# What makes a minibinder fit an ECF sigma factor from Hathewaya proteolytica?

The target is an RNA polymerase sigma-70 factor of the ECF subfamily, from *Hathewaya proteolytica*; the sequence may be one domain of it. Sigma factors of this kind guide RNA polymerase to particular promoters.

Target sequence: MSVIPKKTGQSYKGVVDVDMLVMRARSKDKEAFVKLMELNMQSMYKVAKAYLKNDEDVADAIQDTILICYEKIGDLKKCKYFKTWMIRILINKCKDSLNLGKKIYFTDEILEVPVQEMDFDRMEFVELLKIVDEKYRTILLLYYLEGFNTREISEILELNEKTVQTRLSRGRDLFSKKYMMEMKGVGCR

The binder is a 65-residue minibinder. Its helix 1 and helix 3 supply most of the positions discussed below, along with the N-terminal tail and two loops.

Starting design: PSNLSEEELEVIFKFLFGDLDDDILERLARIIREHPDDVRRILRILGPMMMTREQREFVEERLSR

This is the structural model for those sequences.
């Protein structure tokens, strides 16, 4: 099993100590929490777009996630678990959105966090991942775009790690086969 | 359309998925030499998200000749 780290959550210019931001946010420092959400906005967009079709539902799921994180970040046991914890909340909100259909959004915004759209290159990759079924797509996205290892993915998705490993392997095979069909001009589903 | 065979595409994907065995690297180097534009096209989309620095260096050394 090969694990190749693809990305860290660290910002390059003006180095940001993410663990320090998490510690301050756990103490209800609003400015630290807003900064923490800004640093993770693209991750949240990538994940939500893999589940949800329209941008309104994506924005609603992200906003719900931000509110829950603000309310419950004090329950987080260790700063290093913040990103897996947040992504798990987001995925649950995306699944709620799919199950309930259109959601009437009632906003009582406690925090204003700038919403950033992902650039076209990252969206092109997310769109390519849609050629495989959701259960494989989610694992490929978390592994390759977000850089989680299989243990972290097992915690996010509430699956045992062997199931994650099997789905990652199968998802790779399915993705490459369907990509090759698309390259040859064969119809894509 | 691509000029890459199914076998050649499989090698590229094994490399992208982190299979860095000497056999895969040797075969990829041949594919890059023979079909550099096809390799560039695939890696424009998949490379930034899937390749480590080491994988990028391997490919870029061989594409820049």
């Amino acid at each position: 099993m090969s694990v190749i780290p693809k990305k860290t959550g660290q910002s390059y210019k003006g180095v940001v100590d993410v663990d320090m931001l998490v510690m301050r946010a756990r103490s209800k420092d609003k400015e630290a929490f807003v900064k923490l959400m800004e640093l993770n906005m693209q991750s949240m967009y990538k994940v939500a777009k893999a589940y949800l079709k329209n941008d309104e539902d994506v924005a609603d799921a992200i906003q719900d996630t931000i509110l829950i994180c603000y309310e419950k970040i004090g329950d987080l046991k260790k700063c290093k678990y913040f990103k897996t914890w947040m992504i798990r909340i987001l995925i649950n909100k995306c699944k709620d959105s799919l199950n309930l259909g259109k959601k009437i959004y009632f906003t009582d915004e406690i925090l204003e966090v700038p919403v950033q759209e992902m650039d076209f290159d990252r969206m092109e990759f997310v769109e390519l991942l849609k050629i495989v079924d959701e259960k494989y797509r989610t694992i490929l996205l978390l592994y390759y775009l977000e850089g989680f290892n299989t243990r972290e993915i097992s915690e996010i998705l509430e699956l045992n790690e062997k199931t994650v490993q099997t789905r990652l392997s199968r998802g790779r095979d399915l993705f490459s086969k369907k990509y090759m069909m698309e390259m040859k001009g064969v119809g894509c589903r | 359309p691509s000029n890459l065979s199914e076998e050649e595409l499989e090698v590229i994907f094994k490399f992208l998925f982190g299979d860095l065995d000497d056999d895969i690297l040797e075969r990829l180097a041949r594919i890059i030499r023979e079909h550099p534009d096809d390799v560039r096209r695939i890696l424009r989309i998949l490379g930034p998200m899937m390749m480590t620095r080491e994988q990028r260096e391997f490919v870029e050394e061989r594409l820049s000749r």

How does this starting design sit on the target? The model can't say with any confidence. Its placement is unsettled, so no residue can be assigned a reliable partner at the outset. Structures and outcomes alike are computed, not measured: each effect reported here rests on how a structure prediction model rates the interface.

Each design below carries two substitutions and is compared with the baseline, meaning the best design up to that point.

## Helix 1, helix 3 and the tail

The first design combines E10P in helix 1 with I42L in helix 3. Neither old residue has a dependable contact, because the baseline's placement is uncertain. Together the substitutions are predicted to leave binding about unchanged, and the baseline stays as it is. The new placement is just as unclear. Proline often disturbs a helix, while isoleucine to leucine is a mild swap between greasy side chains; no contacts are available to explain the flat result.

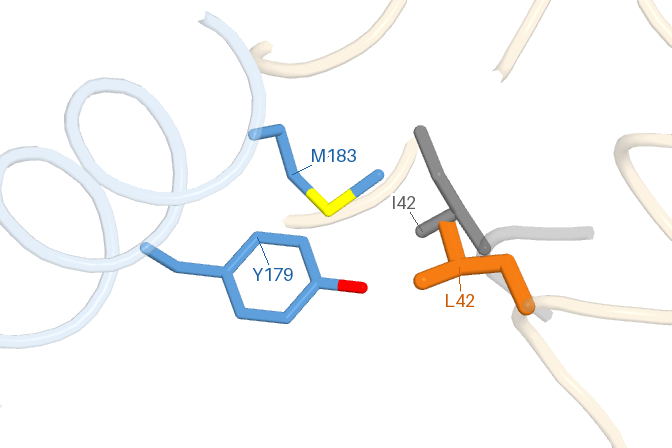
Close-up of I42L, with the old side chain gray, the new one orange, and the target's Y179 and M183 blue. Dashes in these pictures mark polar contacts in a single prediction; the text goes by what most predictions agree on, which may be fewer bonds.

Next come E6D in helix 1 and R41T in helix 3. Again, the old residues have no trustworthy partners. Binding is predicted to stay about the same, so neither substitution is kept. Here, though, the model does place the binder: D6 forms a salt bridge with the target's K184, while T41 has no steady contact. Opposite charges plausibly account for the D6 pairing, even though it brings no predicted gain.

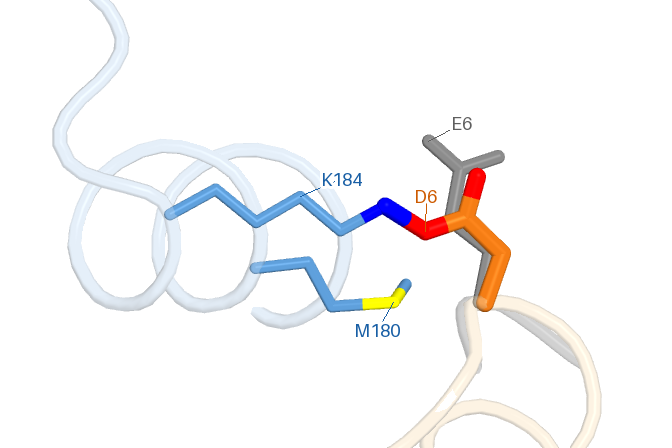
Close-up of E6D, showing the target's M180 and K184.

L9V and F17M both alter helix 1, at positions whose contacts in the baseline remain unresolved. This pair is predicted to weaken binding, and the baseline is retained. The variant's placement is unresolved too. Both substitutions remain hydrophobic, but valine is smaller than leucine and methionine lacks phenylalanine's ring, so lost bulk or aromaticity may matter. Which position is responsible can't be separated.

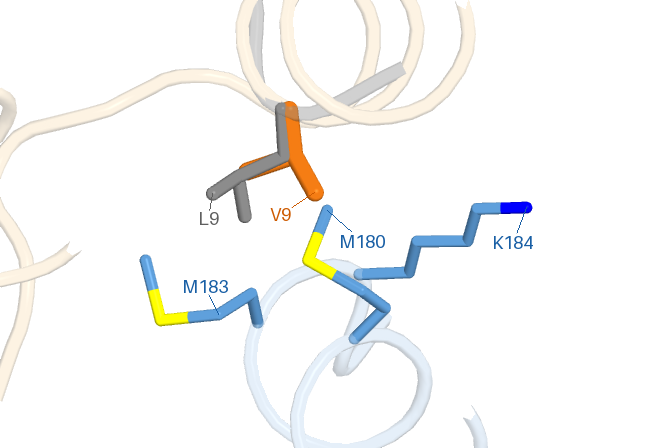
Close-up of L9V, with the old binder laid onto the new pose and the target's M180, M183 and K184 drawn.

L4G changes the loop ahead of helix 1, and G47D changes helix 3. Neither original residue has a reliable contact to report. The combination is computed to be unfavorable and isn't carried forward. With no dependable placement afterward either, the contacts offer no explanation. One possibility is that glycine at position 4 gives up a useful hydrophobic side chain, but the new negative charge at 47 could equally be at fault.

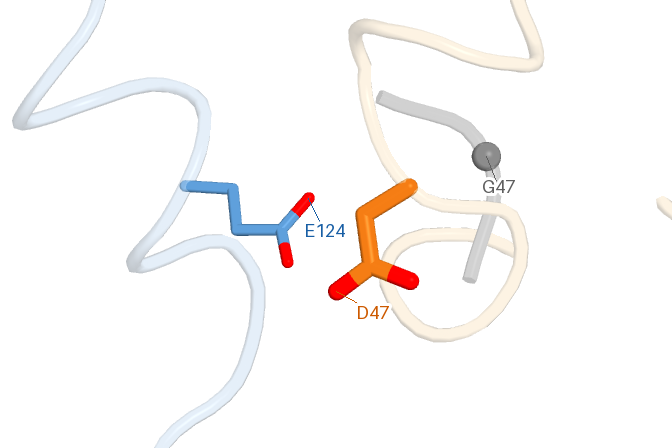
Close-up of G47D, with the old binder laid onto the new pose and the target's E124 drawn.

S2A sits in the N-terminal tail and F13L in helix 1, both starting from residues with no established partners. Predicted binding hardly moves, and the baseline remains in place. The new contacts are equally uncertain. Leucine keeps position 13 hydrophobic, which may be why losing the ring costs so little here.

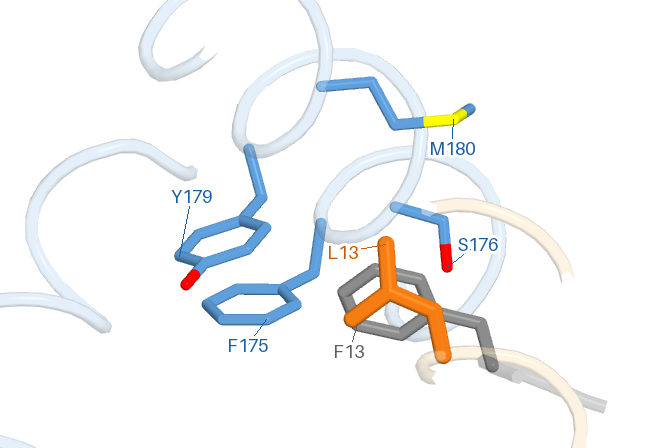
Close-up of F13L, showing the target's F175, S176, Y179 and M180.

## Position 9 and the loop at position 20

L9F returns to helix 1, and L20Y changes a loop residue. In the baseline, neither leucine can be matched to a target residue with confidence. The pair is predicted to strengthen binding, so F9 and Y20 both enter the baseline. F9 now lies against the target's Y179, M180, M183 and K184, while Y20 has no steady contact. A large aromatic side chain plausibly suits this mostly hydrophobic patch. The contacts point toward F9, but the two substitutions were made together, so Y20's share stays open.

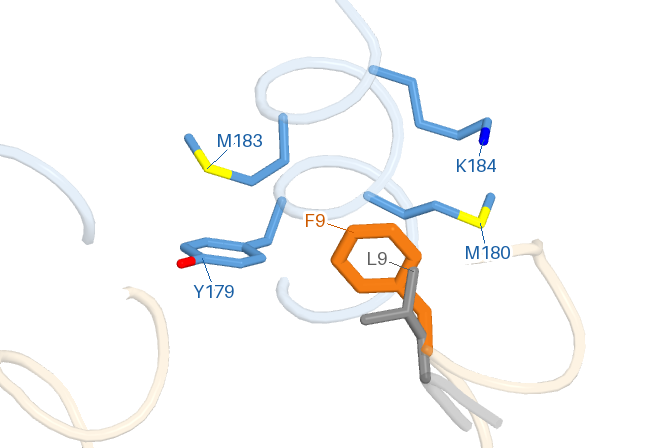
Close-up of L9F, showing the target's Y179, M180, M183 and K184.

## The helix 3 face and the N-terminal tail

With the binder now placed, the old contacts can be read. L46W replaces a helix 3 leucine resting on the target's F125, F175 and Y179; M50I replaces a loop methionine lying against Y144. Together they are predicted to weaken binding strongly, and the baseline keeps L46 and M50. The variant has no dependable placement. Tryptophan may simply be too large for the space leucine occupies, though M50I could contribute.

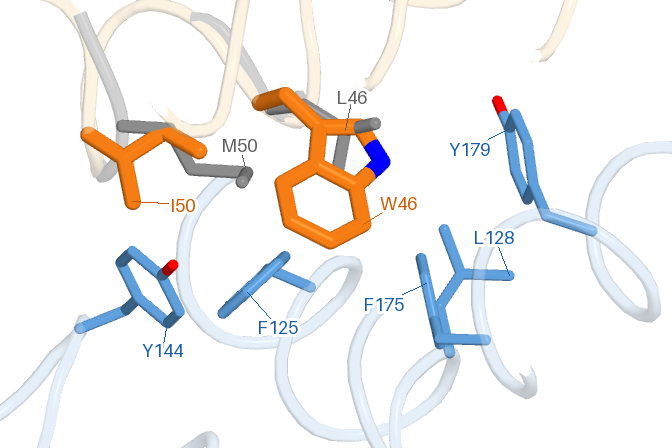
Close-up of L46W and M50I, showing the target's F125, L128, Y144, F175 and Y179.

P1N and L4W both alter the tail. P1 makes only slight contact with the target's M183, while L4 uses its backbone, not its side chain, to hydrogen-bond with K184. This design is predicted to diminish binding and is set aside. Its placement is no longer reliable, so the fate of that hydrogen bond is unknown. Tryptophan's extra bulk might disturb the tail, but the effect can't be assigned to either position.

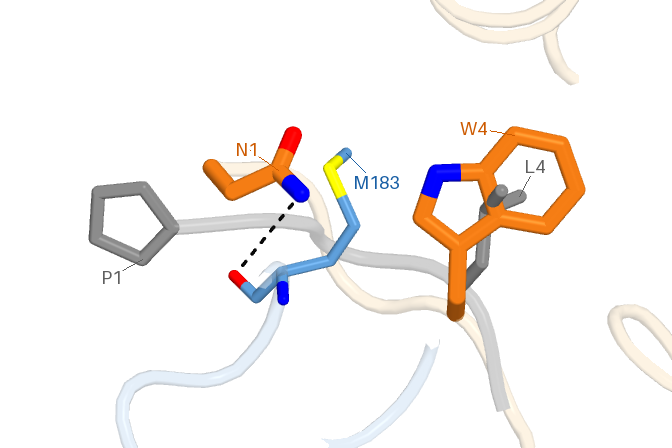
Close-up of L4W and P1N, showing the target's M183.

E6D is tried again, now alongside I45F in helix 3. In this baseline E6 lies against the target's M180, and I45 rests on E124 and F125. The result is computed to be unfavorable, leaving the baseline unchanged. No trustworthy contacts remain to compare. Phenylalanine is bulkier than isoleucine and may fit less well at 45, although the pairing with E6D prevents a firm verdict.

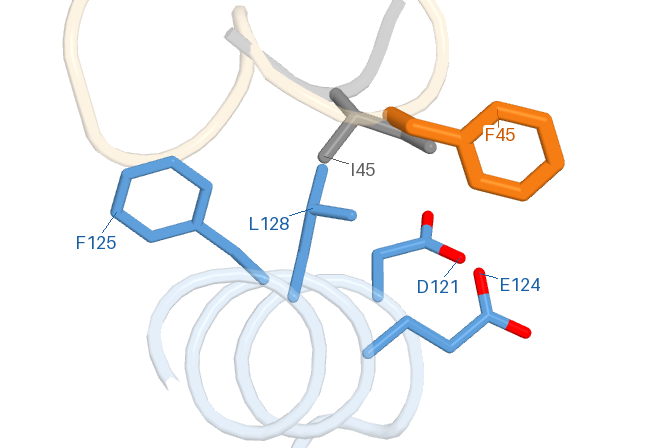
Close-up of I45F, showing the target's D121, E124, F125 and L128.

S2E and F17Q follow. S2 touches the target's M183 and shares a backbone-to-backbone hydrogen bond with it; F17 lies against Y144, R172 and S176. Binding is predicted to weaken, and both original residues stay. The new placement is uncertain. Glutamine's polar side chain is a plausible poor substitute for an aromatic ring at 17, but the added negative charge at 2 may also play a part.

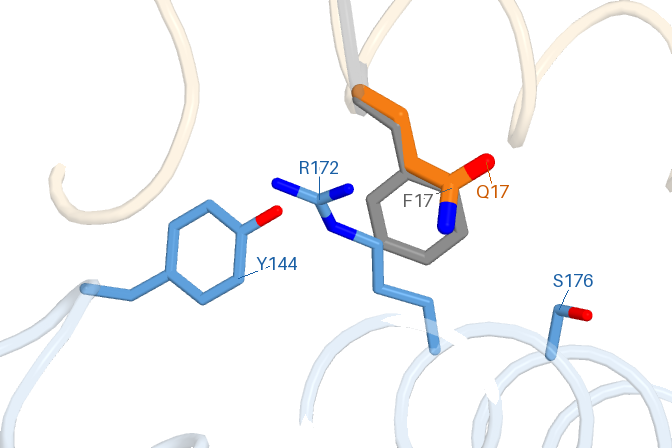
Close-up of F17Q, with the variant laid onto the earlier design's pose and the target's Y144, R172 and S176 drawn.

## The tail and the loop after helix 3

P1M changes the first residue, which only grazes the target's M183, and M51K changes a loop residue with no steady contact. The two together are predicted to boost binding greatly, and both are carried forward. K51's side chain hydrogen-bonds to the backbone of the target's Y143 and lies against Y143 and Y144. M1 makes only light contact with M183 and R189.

The binder also shifts. P48 now meets R122, F125 and L145, while S2 loses its contacts with M183 and L4 loses its backbone hydrogen bond to K184. Lysine's polar, charged end plausibly helps at 51, where methionine can't form the same hydrogen bond. P1M and the shift itself remain part of the same result.

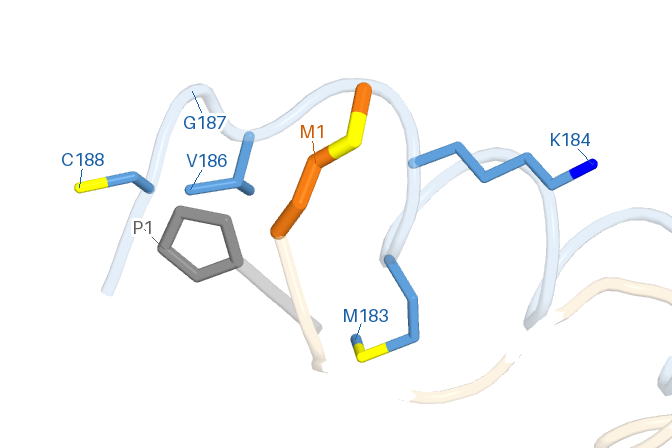
Close-up of P1M, showing the target's M183, K184, V186, G187 and C188.

F9A and K51M test two residues now in the baseline. F9 covers the target's Y179, M180 and M183; K51 holds the hydrogen bond to Y143's backbone and its contacts with Y143 and Y144. This design is computed to be strongly unfavorable, so F9 and K51 stay. No reliable placement survives. Alanine removes the aromatic bulk at 9 and methionine removes the charge at 51; either loss could hurt, and the design doesn't separate them.

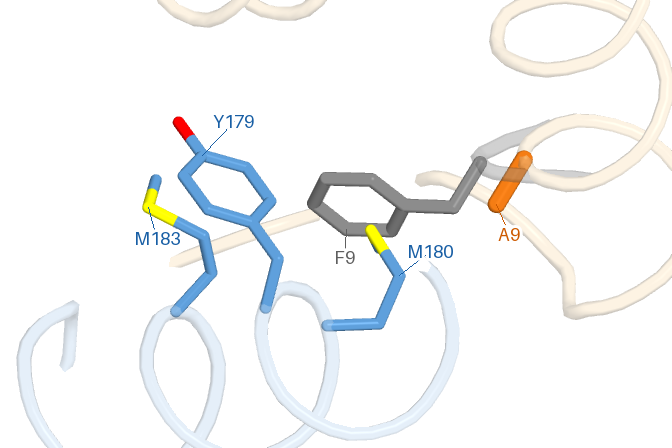
Close-up of F9A, showing the target's Y179, M180 and M183.

## Both helices together

E6D appears once more, this time with P48V at the end of helix 3. E6 now forms a salt bridge with the target's K184, and P48 touches R122, F125 and L145. The pair is predicted to strengthen binding, and D6 and V48 join the baseline. D6 preserves the salt bridge. V48 keeps only F125, while I45 gains a contact with that same residue. Fewer partners at 48 don't obviously explain a gain, so the cause remains open.

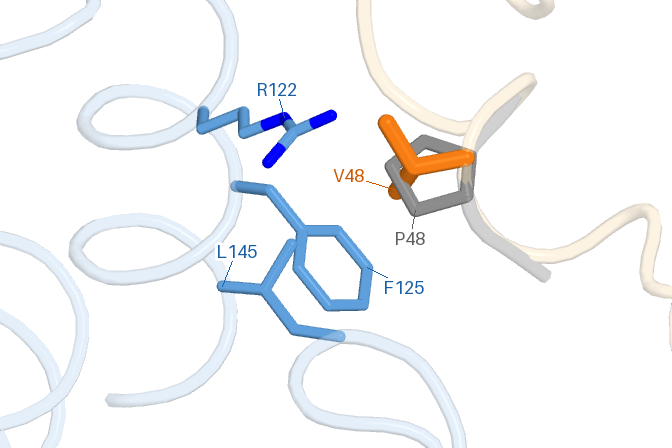
Close-up of P48V, showing the target's R122, F125 and L145.

F17V and L46V trim one residue on each helix. F17 lies against the target's R172 and S176, and L46 against F125, F175 and Y179. Together they are predicted to diminish binding, and the baseline is kept. V17 retains R172 but loses S176; V46 keeps all three partners, yet I45 loses F125. Smaller side chains probably cover the surface less fully, though the contributions of 17 and 46 can't be split.

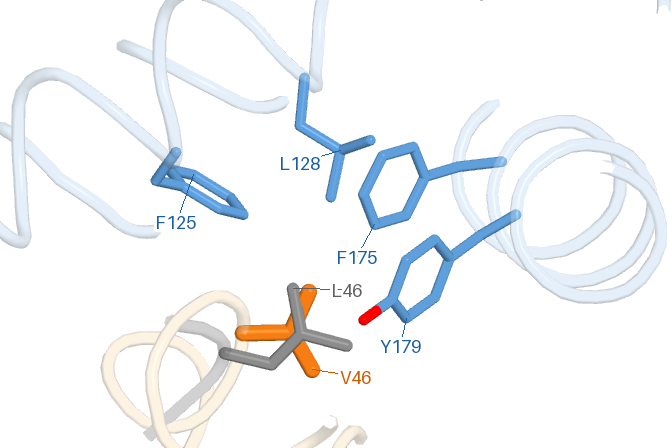
Close-up of L46V, showing the target's F125, L128, F175 and Y179.

F9W and F17A both act on helix 1. F9 rests on the target's Y179 and M180, and F17 on R172 and S176. The combination is predicted to weaken binding strongly, so both phenylalanines remain. The variant's placement is unreliable. Tryptophan may be too bulky at 9, or alanine too small at 17; the result fits either reading.

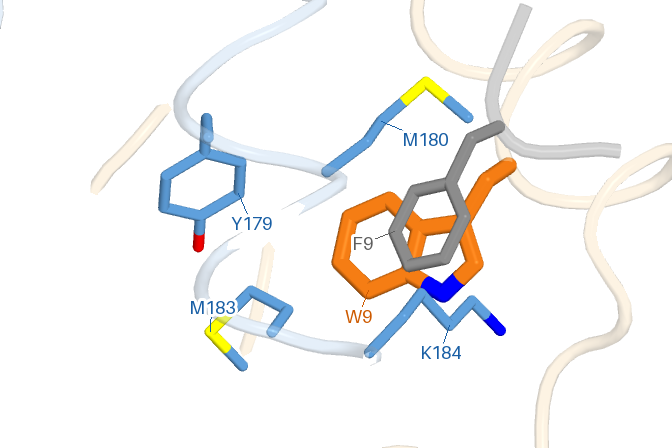
Close-up of F9W, showing the target's Y179, M180, M183 and K184.

S2L and I45Y pair the tail with helix 3. S2 makes slight contact with the target's M183, while I45 lies against E124 and F125. This design is computed to be unfavorable, and neither substitution is adopted. L2 actually gains contact with M183, including a backbone-to-backbone hydrogen bond. Y45 keeps E124 but exchanges F125 for L128. I42 gains Y179, yet R44 loses its salt bridge with E124. Losing that charge pairing may outweigh the new contacts.

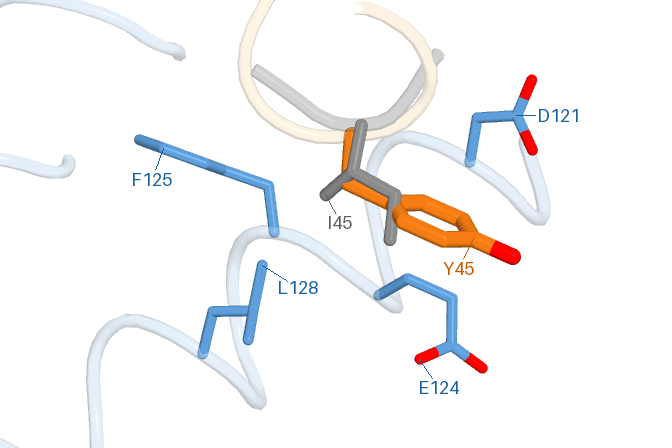
Close-up of I45Y, showing the target's D121, E124, F125 and L128.

## The assembled interface

The best design overall carries P1M, E6D, L9F, L20Y, P48V and M51K. It is predicted to bind far better than the starting design, with a confidently modelled interface. Whether it binds in reality is unknown.

Final design: MSNLSDEEFEVIFKFLFGDYDDDILERLARIIREHPDDVRRILRILGVMMKTREQREFVEERLSR

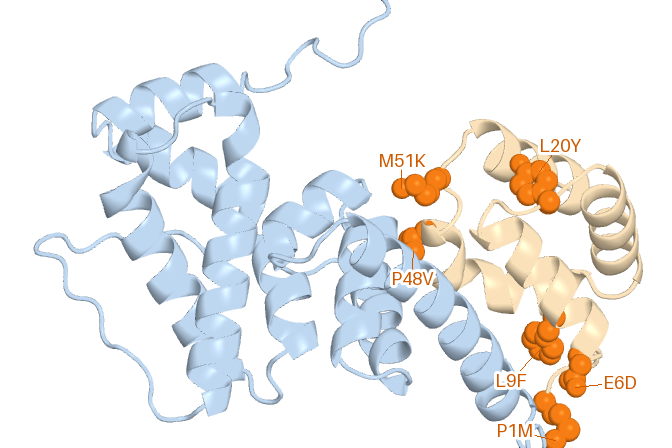
The whole final complex, with the target pale blue, the binder pale orange, and the side chains that differ from the start shown as orange spheres.

## What this target wants from a binder

On helix 1, the predictions favor phenylalanine at 9, against the target's Y179 and M180, and at 17, against R172 and S176. Designs with valine, alanine or tryptophan at 9, or methionine, glutamine, valine or alanine at 17, all fare worse, though always with a second substitution. F13 meets F175, S176 and Y179, but leucine there appears tolerable. An acidic residue at 6 can pair with K184; aspartate serves in the final design, without proof that it beats glutamate.

On helix 3, keep a medium-sized hydrophobic side chain at 45 and 46. I45 lies against E124 and F125, and L46 against F125, F175 and Y179. Aromatic replacements at either position, and the smaller valine at 46, occur only in designs predicted to be worse. R44 offers a positive charge to E124. V48 and M49 add hydrophobic contact with F125, and M49 also reaches Y144.

In the loop after helix 3, lysine at 51 is the favored choice, reaching Y143's backbone and lying against Y143 and Y144. Its introduction accompanies a large predicted gain and its removal a large predicted loss, each alongside another change.

The broad lesson is to match hydrophobic size to the target's greasy and aromatic patches, then place charges where K184 and E124 can answer them. Avoid shrinking the helix 1 phenylalanines, overfilling helix 3, or judging a substitution by its number of contacts alone.